# Side chains at a minibinder's interface with a DUF2059 protein

The target was a DUF2059 domain-containing protein from Candidatus Daviesbacteria.

Target sequence: MDQKITAYLNSLVAEVFSSPQFAQIPQEQKSAWVEKINNYLNGVVIDTVIDSLTPEQINVIKDLPPDSQEMEDKIEEFASTQPLLAQDLEKQLNQAVANIKQNPQLLS

Starting minibinder: QSILIYIIIKYLFPKGFYKDLYEALKKLEEEEPGLEGEEEVEKIKEIIKKILRPYAKEYNRALKEAMEEEEAQ

The predicted pose of the binder on its target:
């Protein structure tokens, strides 16, 4: 896995653990909570990215052959033409971290 | 440009995703022939999300197990 994405995701998890509700969690329970936090954040990433796709982009995706390099290349092209997606993802992920800190029951 | 976001997108689209999507789209055509336009797009988006969530959960479970193995060493 790319080191930059791992560092970024780890920084978000660390921010969750900075809250009073999470700061007291014993080290032996930490990996279970990390998994829950990562699942929540991945859901946010999935929703944000897929919801950003235009109808034209969806139509291109649906017509591509399965297991093709063309699908991966096309998705990379779509991501590179969405200048606000990166900003929106960072915004949504930071808001998700803030929401978890305010209400840990979102992870339940 | 956010290379971070680009890498996140590649991470979320595992190889099996494309086969699952193809099969799900064939099923959608069989169950709702003539579906088109914005309704089709929204259903395809929901299908994609439903396919991706289990892959992401499995990856996080595997990552947790790998982290626990490293800590045991």
């Amino acid at each position: 896995m790319d080191q930059k994405i791992t560092a970024y995701l780890n920084s978000l998890v660390a921010e969750v653990f900075s809250s009073p509700q999470f700061a007291q969690i014993p080290q032996e329970q930490k990996s279970a909570w990390v998994e829950k936090i990562n699942n929540y954040l991945n859901g946010v990433v999935i929703d944000t990215v897929i919801d950003s796709l235009t109808p034209e982009q969806i139509n291109v995706i649906k017509d591509l052959p399965p297991d093709s390099q063309e699908m991966e290349d096309k998705i990379e092209e779509f991501a590179s033409t969405q200048p606000l997606l990166a900003q929106d993802l960072e915004k949504q992920l930071n808001q998700a971290v803030a929401n978890i800190k305010q209400n840990p029951q979102l992870l339940s | 440009q956010s290379i971070l976001i680009y890498i996140i997108i590649k991470y979320l689209f595992p190889k099996g995703f494309y086969k699952d999507l193809y099969e799900a789209l064939k099923k959608l055509e069989e169950e709702e022939p003539g579906l088109e336009g914005e309704e089709e797009v929204e259903k395809i988006k929901e299908i994609i999300k439903k396919i991706l969530r289990p892959y992401a959960k499995e990856y996080n479970r595997a990552l947790k197990e790998a982290m626990e193995e490293e800590e045991a060493q």

Every structure and outcome described here was predicted by computation, and none was measured.

## Helix 3 and the target's nonpolar surface

The first variant, I44Y/K45L, changed two neighbors in the binder's helix 3. Ile44 had rested against target Ile58 and Lys62, while Lys45 had lain along target Ile50 and Ile58 and hydrogen-bonded to the backbone of Asp51 and Leu53. Computed binding went down sharply, and the binder could no longer be placed reliably. Leucine cannot make lysine's side-chain hydrogen bonds, and tyrosine may have been too bulky, but the two effects could not be separated.

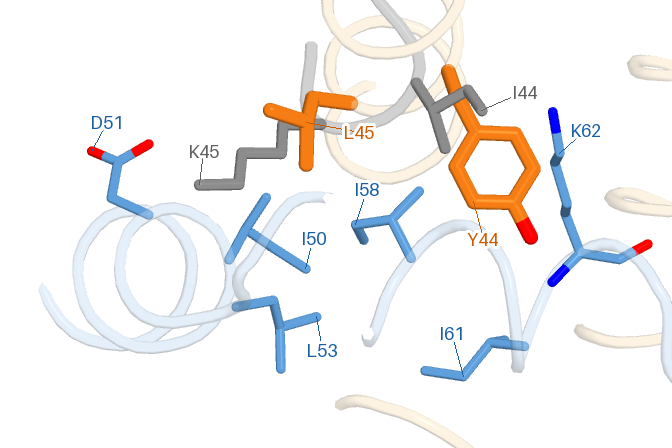
I44Y/K45L near target Ile50, Asp51, Leu53, Ile58 and Lys62, with old side chains in gray, new ones in orange and target residues in blue. Only one of the repeated predictions is pictured each time, with dashes for its possible hydrogen bonds; the discussion ignores those that don't recur across predictions.

A56R replaced a small helix 3 residue that touched target Asn42. It was predicted to weaken binding. Arg56 hydrogen-bonded to the backbone of target Asn39 and contacted Asn42, Gly43 and Ile46, but binder Lys64 lost touch with target Ala32 and Glu35. Making room for the long side chain may have displaced the end of the helix.

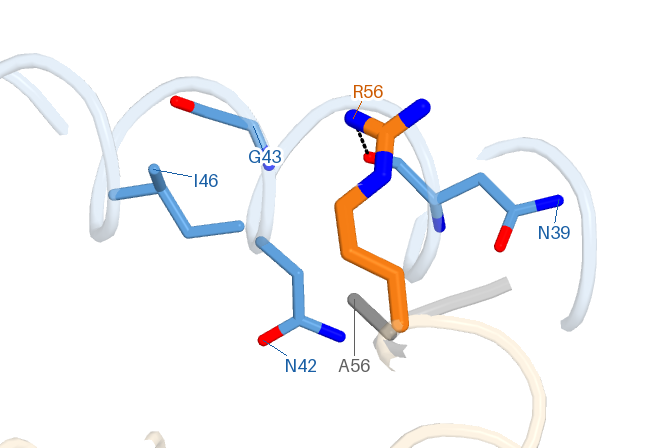
A56R with target Asn39, Asn42, Gly43 and Ile46.

L52M/R61E altered Leu52, which sat against target Ile46 and Ile50, and Arg61, which only grazed target Glu35. Computed binding went down. Met52 kept both isoleucine contacts, whereas Glu61 found no lasting partner. A negative charge near target Glu35 could have been unfavorable, as could methionine's greater flexibility, and neither mutation was tried alone.

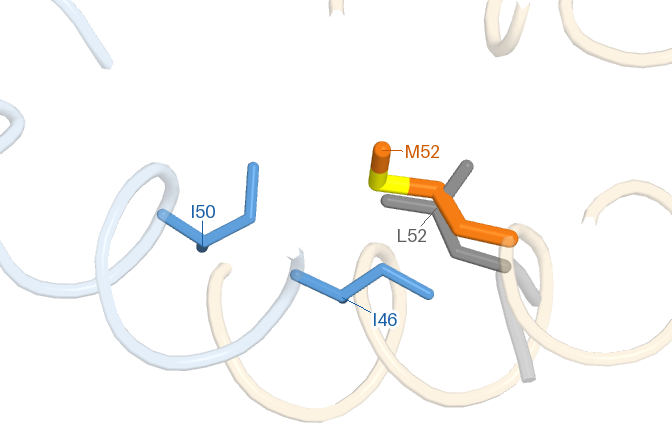
L52M beside target Ile46 and Ile50.

I44V removed one carbon from the side chain facing target Ile58 and Lys62. Computed binding stayed about the same, and the starting design remained the incumbent, the best design so far. Val44 reached both of the same residues, suggesting that a slightly smaller branched side chain was enough here.

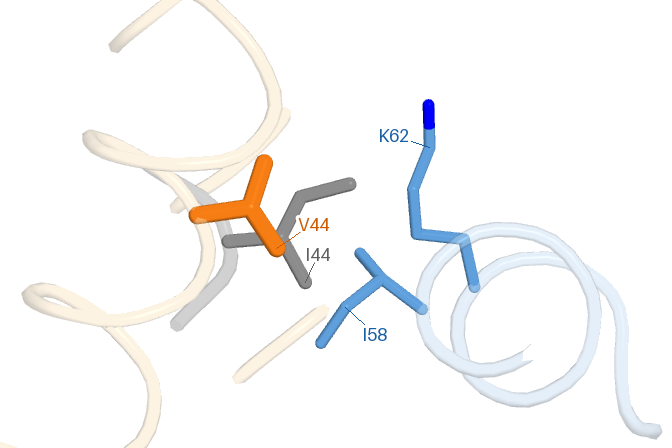
I44V beside target Ile58 and Lys62.

## Helix 1 and its surroundings

I7N/K50S paired a mutation in helix 1, where Ile7 touched target Asp2 and Ile5, with one in helix 3, where Lys50 had no persistent target contact. The pair was predicted to strengthen binding and became the incumbent. Asn7 only brushed its two target neighbors, Ser50 stayed out of contact, and a few contacts elsewhere disappeared. A polar residue might have suited the target's charged N-terminal stretch, but the contacts did not explain the gain or show which mutation produced it.

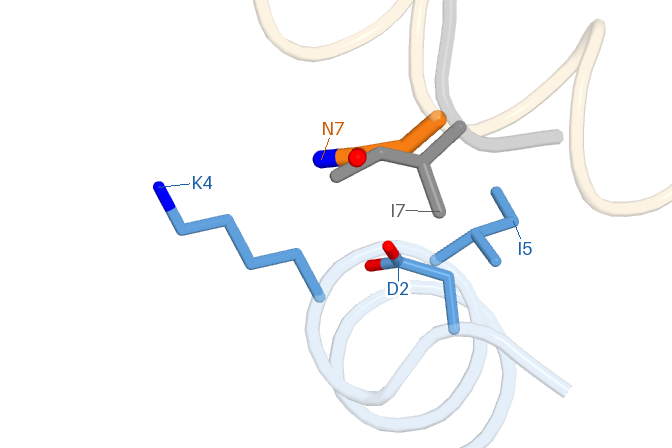
I7N with target Asp2, Lys4 and Ile5.

Y6R, made on this new incumbent, replaced a helix 1 tyrosine that leaned on target Glu76. Computed binding went up, and the mutation was carried forward. Arg6 preserved the contact and added a salt bridge to Glu76, while binder Arg61 formed another with target Glu35. The likely benefit was charge pairing: arginine can lie along a glutamate much as tyrosine does while also offering it a positive charge.

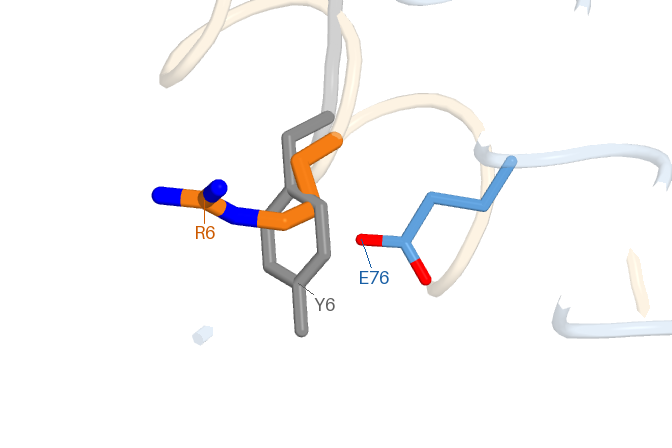
Y6R beside target Glu76.

## Helices 2 and 3 around target Met71 and Ile50

In helix 2, Y18H changed a tyrosine that spanned target Pro66, Asp67, Ser68 and Met71. This variant was predicted to weaken binding. His18 kept all of these except Asp67 and hydrogen-bonded to the Ser68 backbone. The new bond apparently did not make up for a smaller ring covering less of the target.

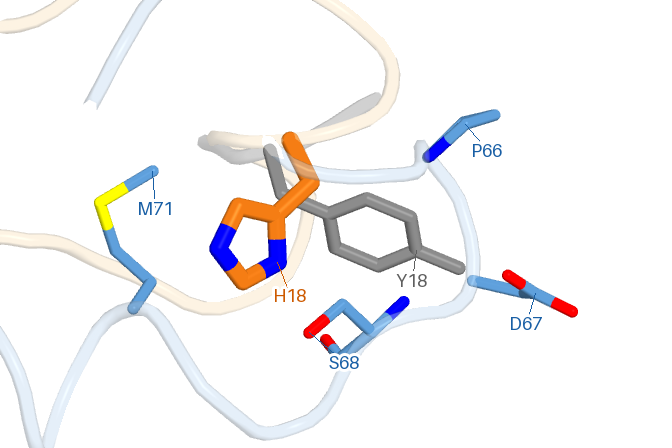
Y18H with target Pro66, Asp67, Ser68 and Met71.

Y18V put a short, branched side chain in place of the same tyrosine. Computed binding went down relative to the incumbent. Val18 reached only target Pro66 and Met71, and the nearby binder Leu21 lost its own contact with Met71. Valine was probably too short to fill the space the ring had occupied.

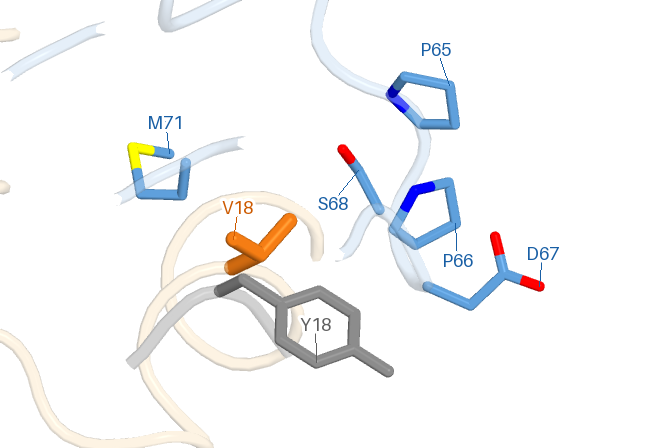
Y18V with target Pro65, Pro66, Asp67, Ser68 and Met71.

Y18L offered that stretch of the target a longer aliphatic residue in place of Tyr18. The prediction was for weaker binding. Leu18 touched target Leu64, Pro66, Ser68 and Met71, yet binder Leu21 again parted from Met71. As with histidine and valine, binder Glu40 also stopped resting against target Lys62. Tyrosine's broad ring may therefore have helped position the surrounding binder residues as well as making contacts of its own.

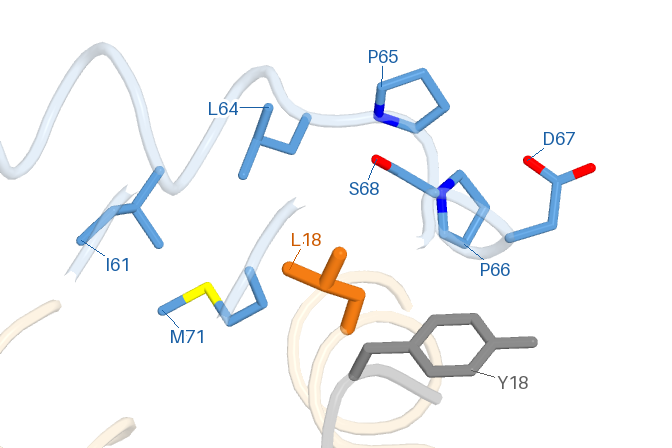
Y18L with target Leu64, Pro66, Asp67, Ser68 and Met71.

Back in helix 3, I48M changed a residue whose only target partner was Ile50. Computed binding went up, so Met48 joined the incumbent. It retained target Ile50 and extended to Leu53, suggesting that a long, unbranched side chain fitted this nonpolar patch better. Adjustments elsewhere may have contributed too: binder Phe13 met target Val49 and binder Lys15 formed a salt bridge with target Glu72, although binder Lys49 lost one with target Asp47.

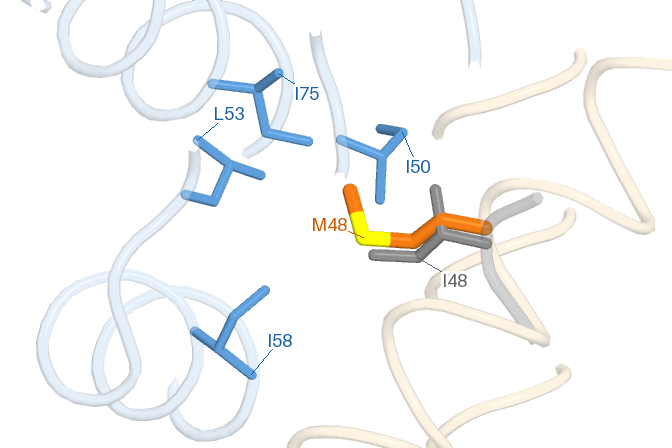
I48M with target Ile50, Leu53, Ile58 and Ile75.

Y18T was made on the Met48 incumbent, in which Tyr18 lay against target Ser68, Met71, Glu72 and Ile75. It was predicted to weaken binding greatly. Thr18 hydrogen-bonded to target Asp67 and touched Met71 and Glu72, but did not reach Ser68 or Ile75. Binder Lys10 also lost its salt bridge to target Glu76. All four replacements at position 18 were smaller than tyrosine, so lost surface coverage was a plausible common cause, and a new hydrogen bond rescued neither histidine nor threonine.

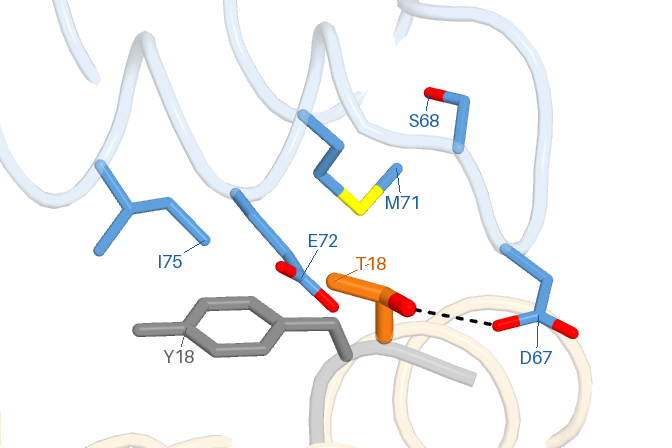
Y18T with target Asp67, Ser68, Met71, Glu72 and Ile75.

## The polar face opposite helix 3, and the helix 1 contacts

N60Q lengthened a helix 3 amide that touched target Asn38 and hydrogen-bonded to Asn39 and Asn42. Computed binding went down. Gln60 still contacted target Asn38 and Asn39, but its hydrogen bonding moved to Asn38, and binder Lys10 lost its salt bridge. Hydrogen bonds depend closely on distance and angle, so one extra carbon probably put the amide out of register with its original partners.

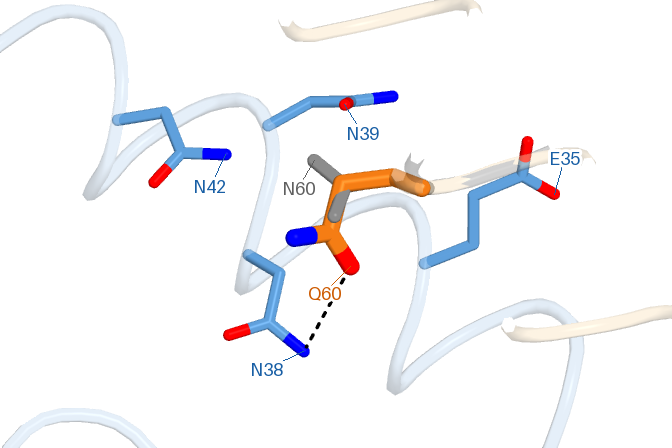
N60Q with target Glu35, Asn38, Asn39 and Asn42.

I5N/Y11F changed two residues in helix 1. Ile5 had nestled among target Ala79, Ser80, Leu85 and Ala86, and Tyr11 had touched target Ile5 and Thr6. Together the mutations were predicted to weaken binding. Asn5 hydrogen-bonded to the backbone of target Ala79 and stayed against Ser80 and Leu85 but lost Ala86, while Phe11 shifted to target Met1 and Asn42. Placing an amide in a largely nonpolar site may have been costly, though the shifted ring could equally have mattered.

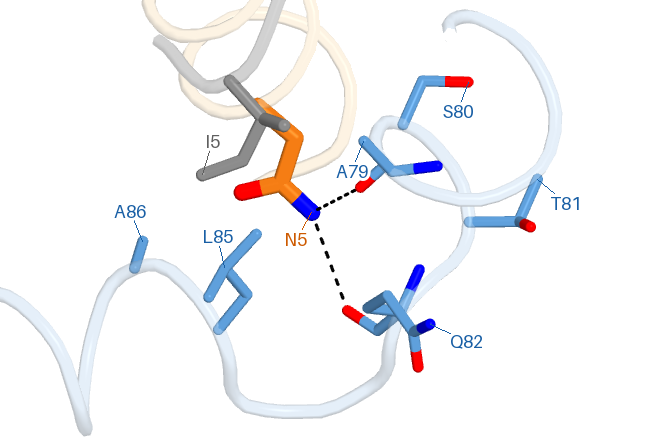
I5N with target Ala79, Ser80, Leu85 and Ala86.

L63Y enlarged a helix 3 residue that made only glancing contact with target Asn38. Computed binding went down steeply. Tyr63 had no consistent target partner, and three binder contacts vanished: Lys10 with target Glu76, Tyr11 with target Thr6, and Asn60 with target Asn38. The ring may have disturbed how the binder's helices sat together, but the contacts alone did not account for so large a drop.

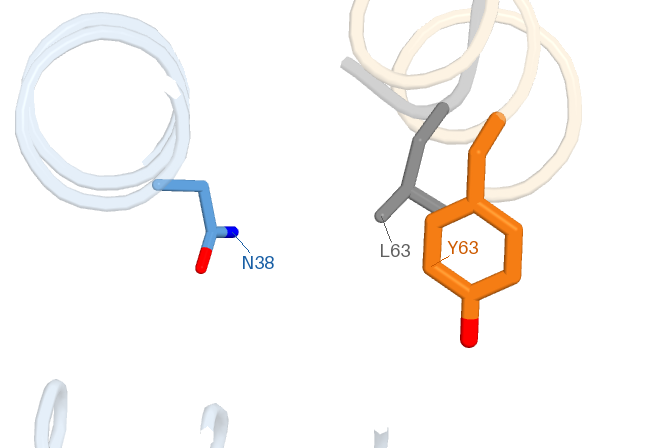
L63Y near target Asn38.

K49R/E68R introduced two arginines into helix 3. Lys49 had lain across target Ile46, Asp47 and Ile50 and formed a salt bridge with Asp51, and Glu68 had hydrogen-bonded to target Ser31. The variant was predicted to weaken binding. Arg49 paired with both target aspartates but gave up Ile46, and Arg68 made no stable target contact. Either loss could have outweighed the added salt bridge.

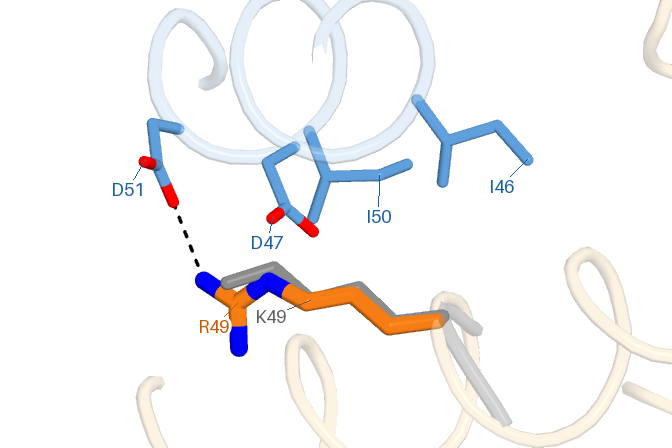
K49R with target Ile46, Asp47, Ile50 and Asp51.

K49R/A56L combined the same replacement of Lys49 with a larger residue at Ala56, the neighbor of target Asn42. Computed binding went down. Arg49 again bridged both aspartates and lost target Ile46, while Leu56 touched target Asn42 and Ile46. Binder Lys10 lost its salt bridge, and binder Leu12 its contact with Asn42. Crowding at position 56 would fit the earlier A56R result, but K49R was never tested alone and could have shared the blame.

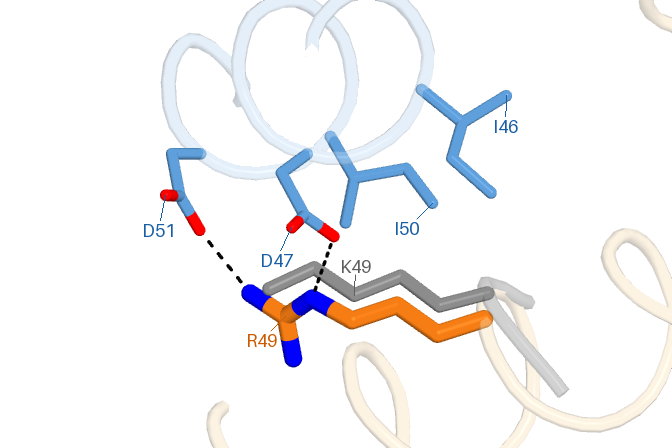
K49R, from the K49R/A56L variant, with target Ile46, Asp47, Ile50 and Asp51.

## The interface as a whole

The best design carried Y6R/I7N/I48M/K50S. Its interface was modelled with confidence, and its computed binding was far stronger than that of the starting design.

Final sequence: QSILIRNIIKYLFPKGFYKDLYEALKKLEEEEPGLEGEEEVEKIKEIMKSILRPYAKEYNRALKEAMEEEEAQ

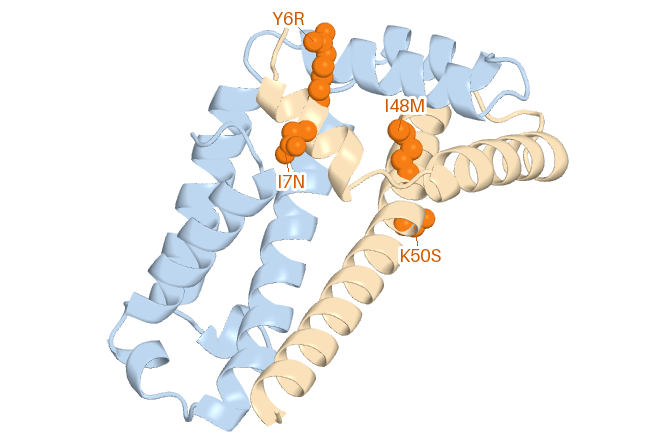
The whole final complex, with the target in pale blue, the binder in pale orange and the side chains that differ from the start as orange spheres.

Against this target, the predictions favored a nonpolar center bordered by well-placed charged and polar groups. Methionine at binder position 48 covered target Ile50 and Leu53, next to Leu52 on target Ile46 and Ile50. Position 44 accepted either isoleucine or valine against target Ile58, and position 18 favored tyrosine's large ring over target Met71 and its neighbors. Binder Ile5 against target Leu85 and Lys45 against the target backbone also seemed worth keeping, although each was changed only as part of a pair.

Around that center, the modelled binder met the target's acidic residues with positive side chains: Arg6 and Lys10 at Glu76, Lys15 at Glu72, Lys49 at Asp51 and Arg53 at Asp47. Of these, only Arg6 was shown to help by a single mutation. The target's asparagines were best served by the short amide of binder Asn60 and a small residue at position 56. Asn7 and Ser50 were favored as a pair, for reasons that remained unclear.

The predictions argued against shrinking binder Tyr18, lengthening Asn60, or adding bulk at positions 56 and 63. They also cautioned against judging a mutation by its new hydrogen bonds or salt bridges alone, since several variants gained one while losing established contacts, and their computed binding went down.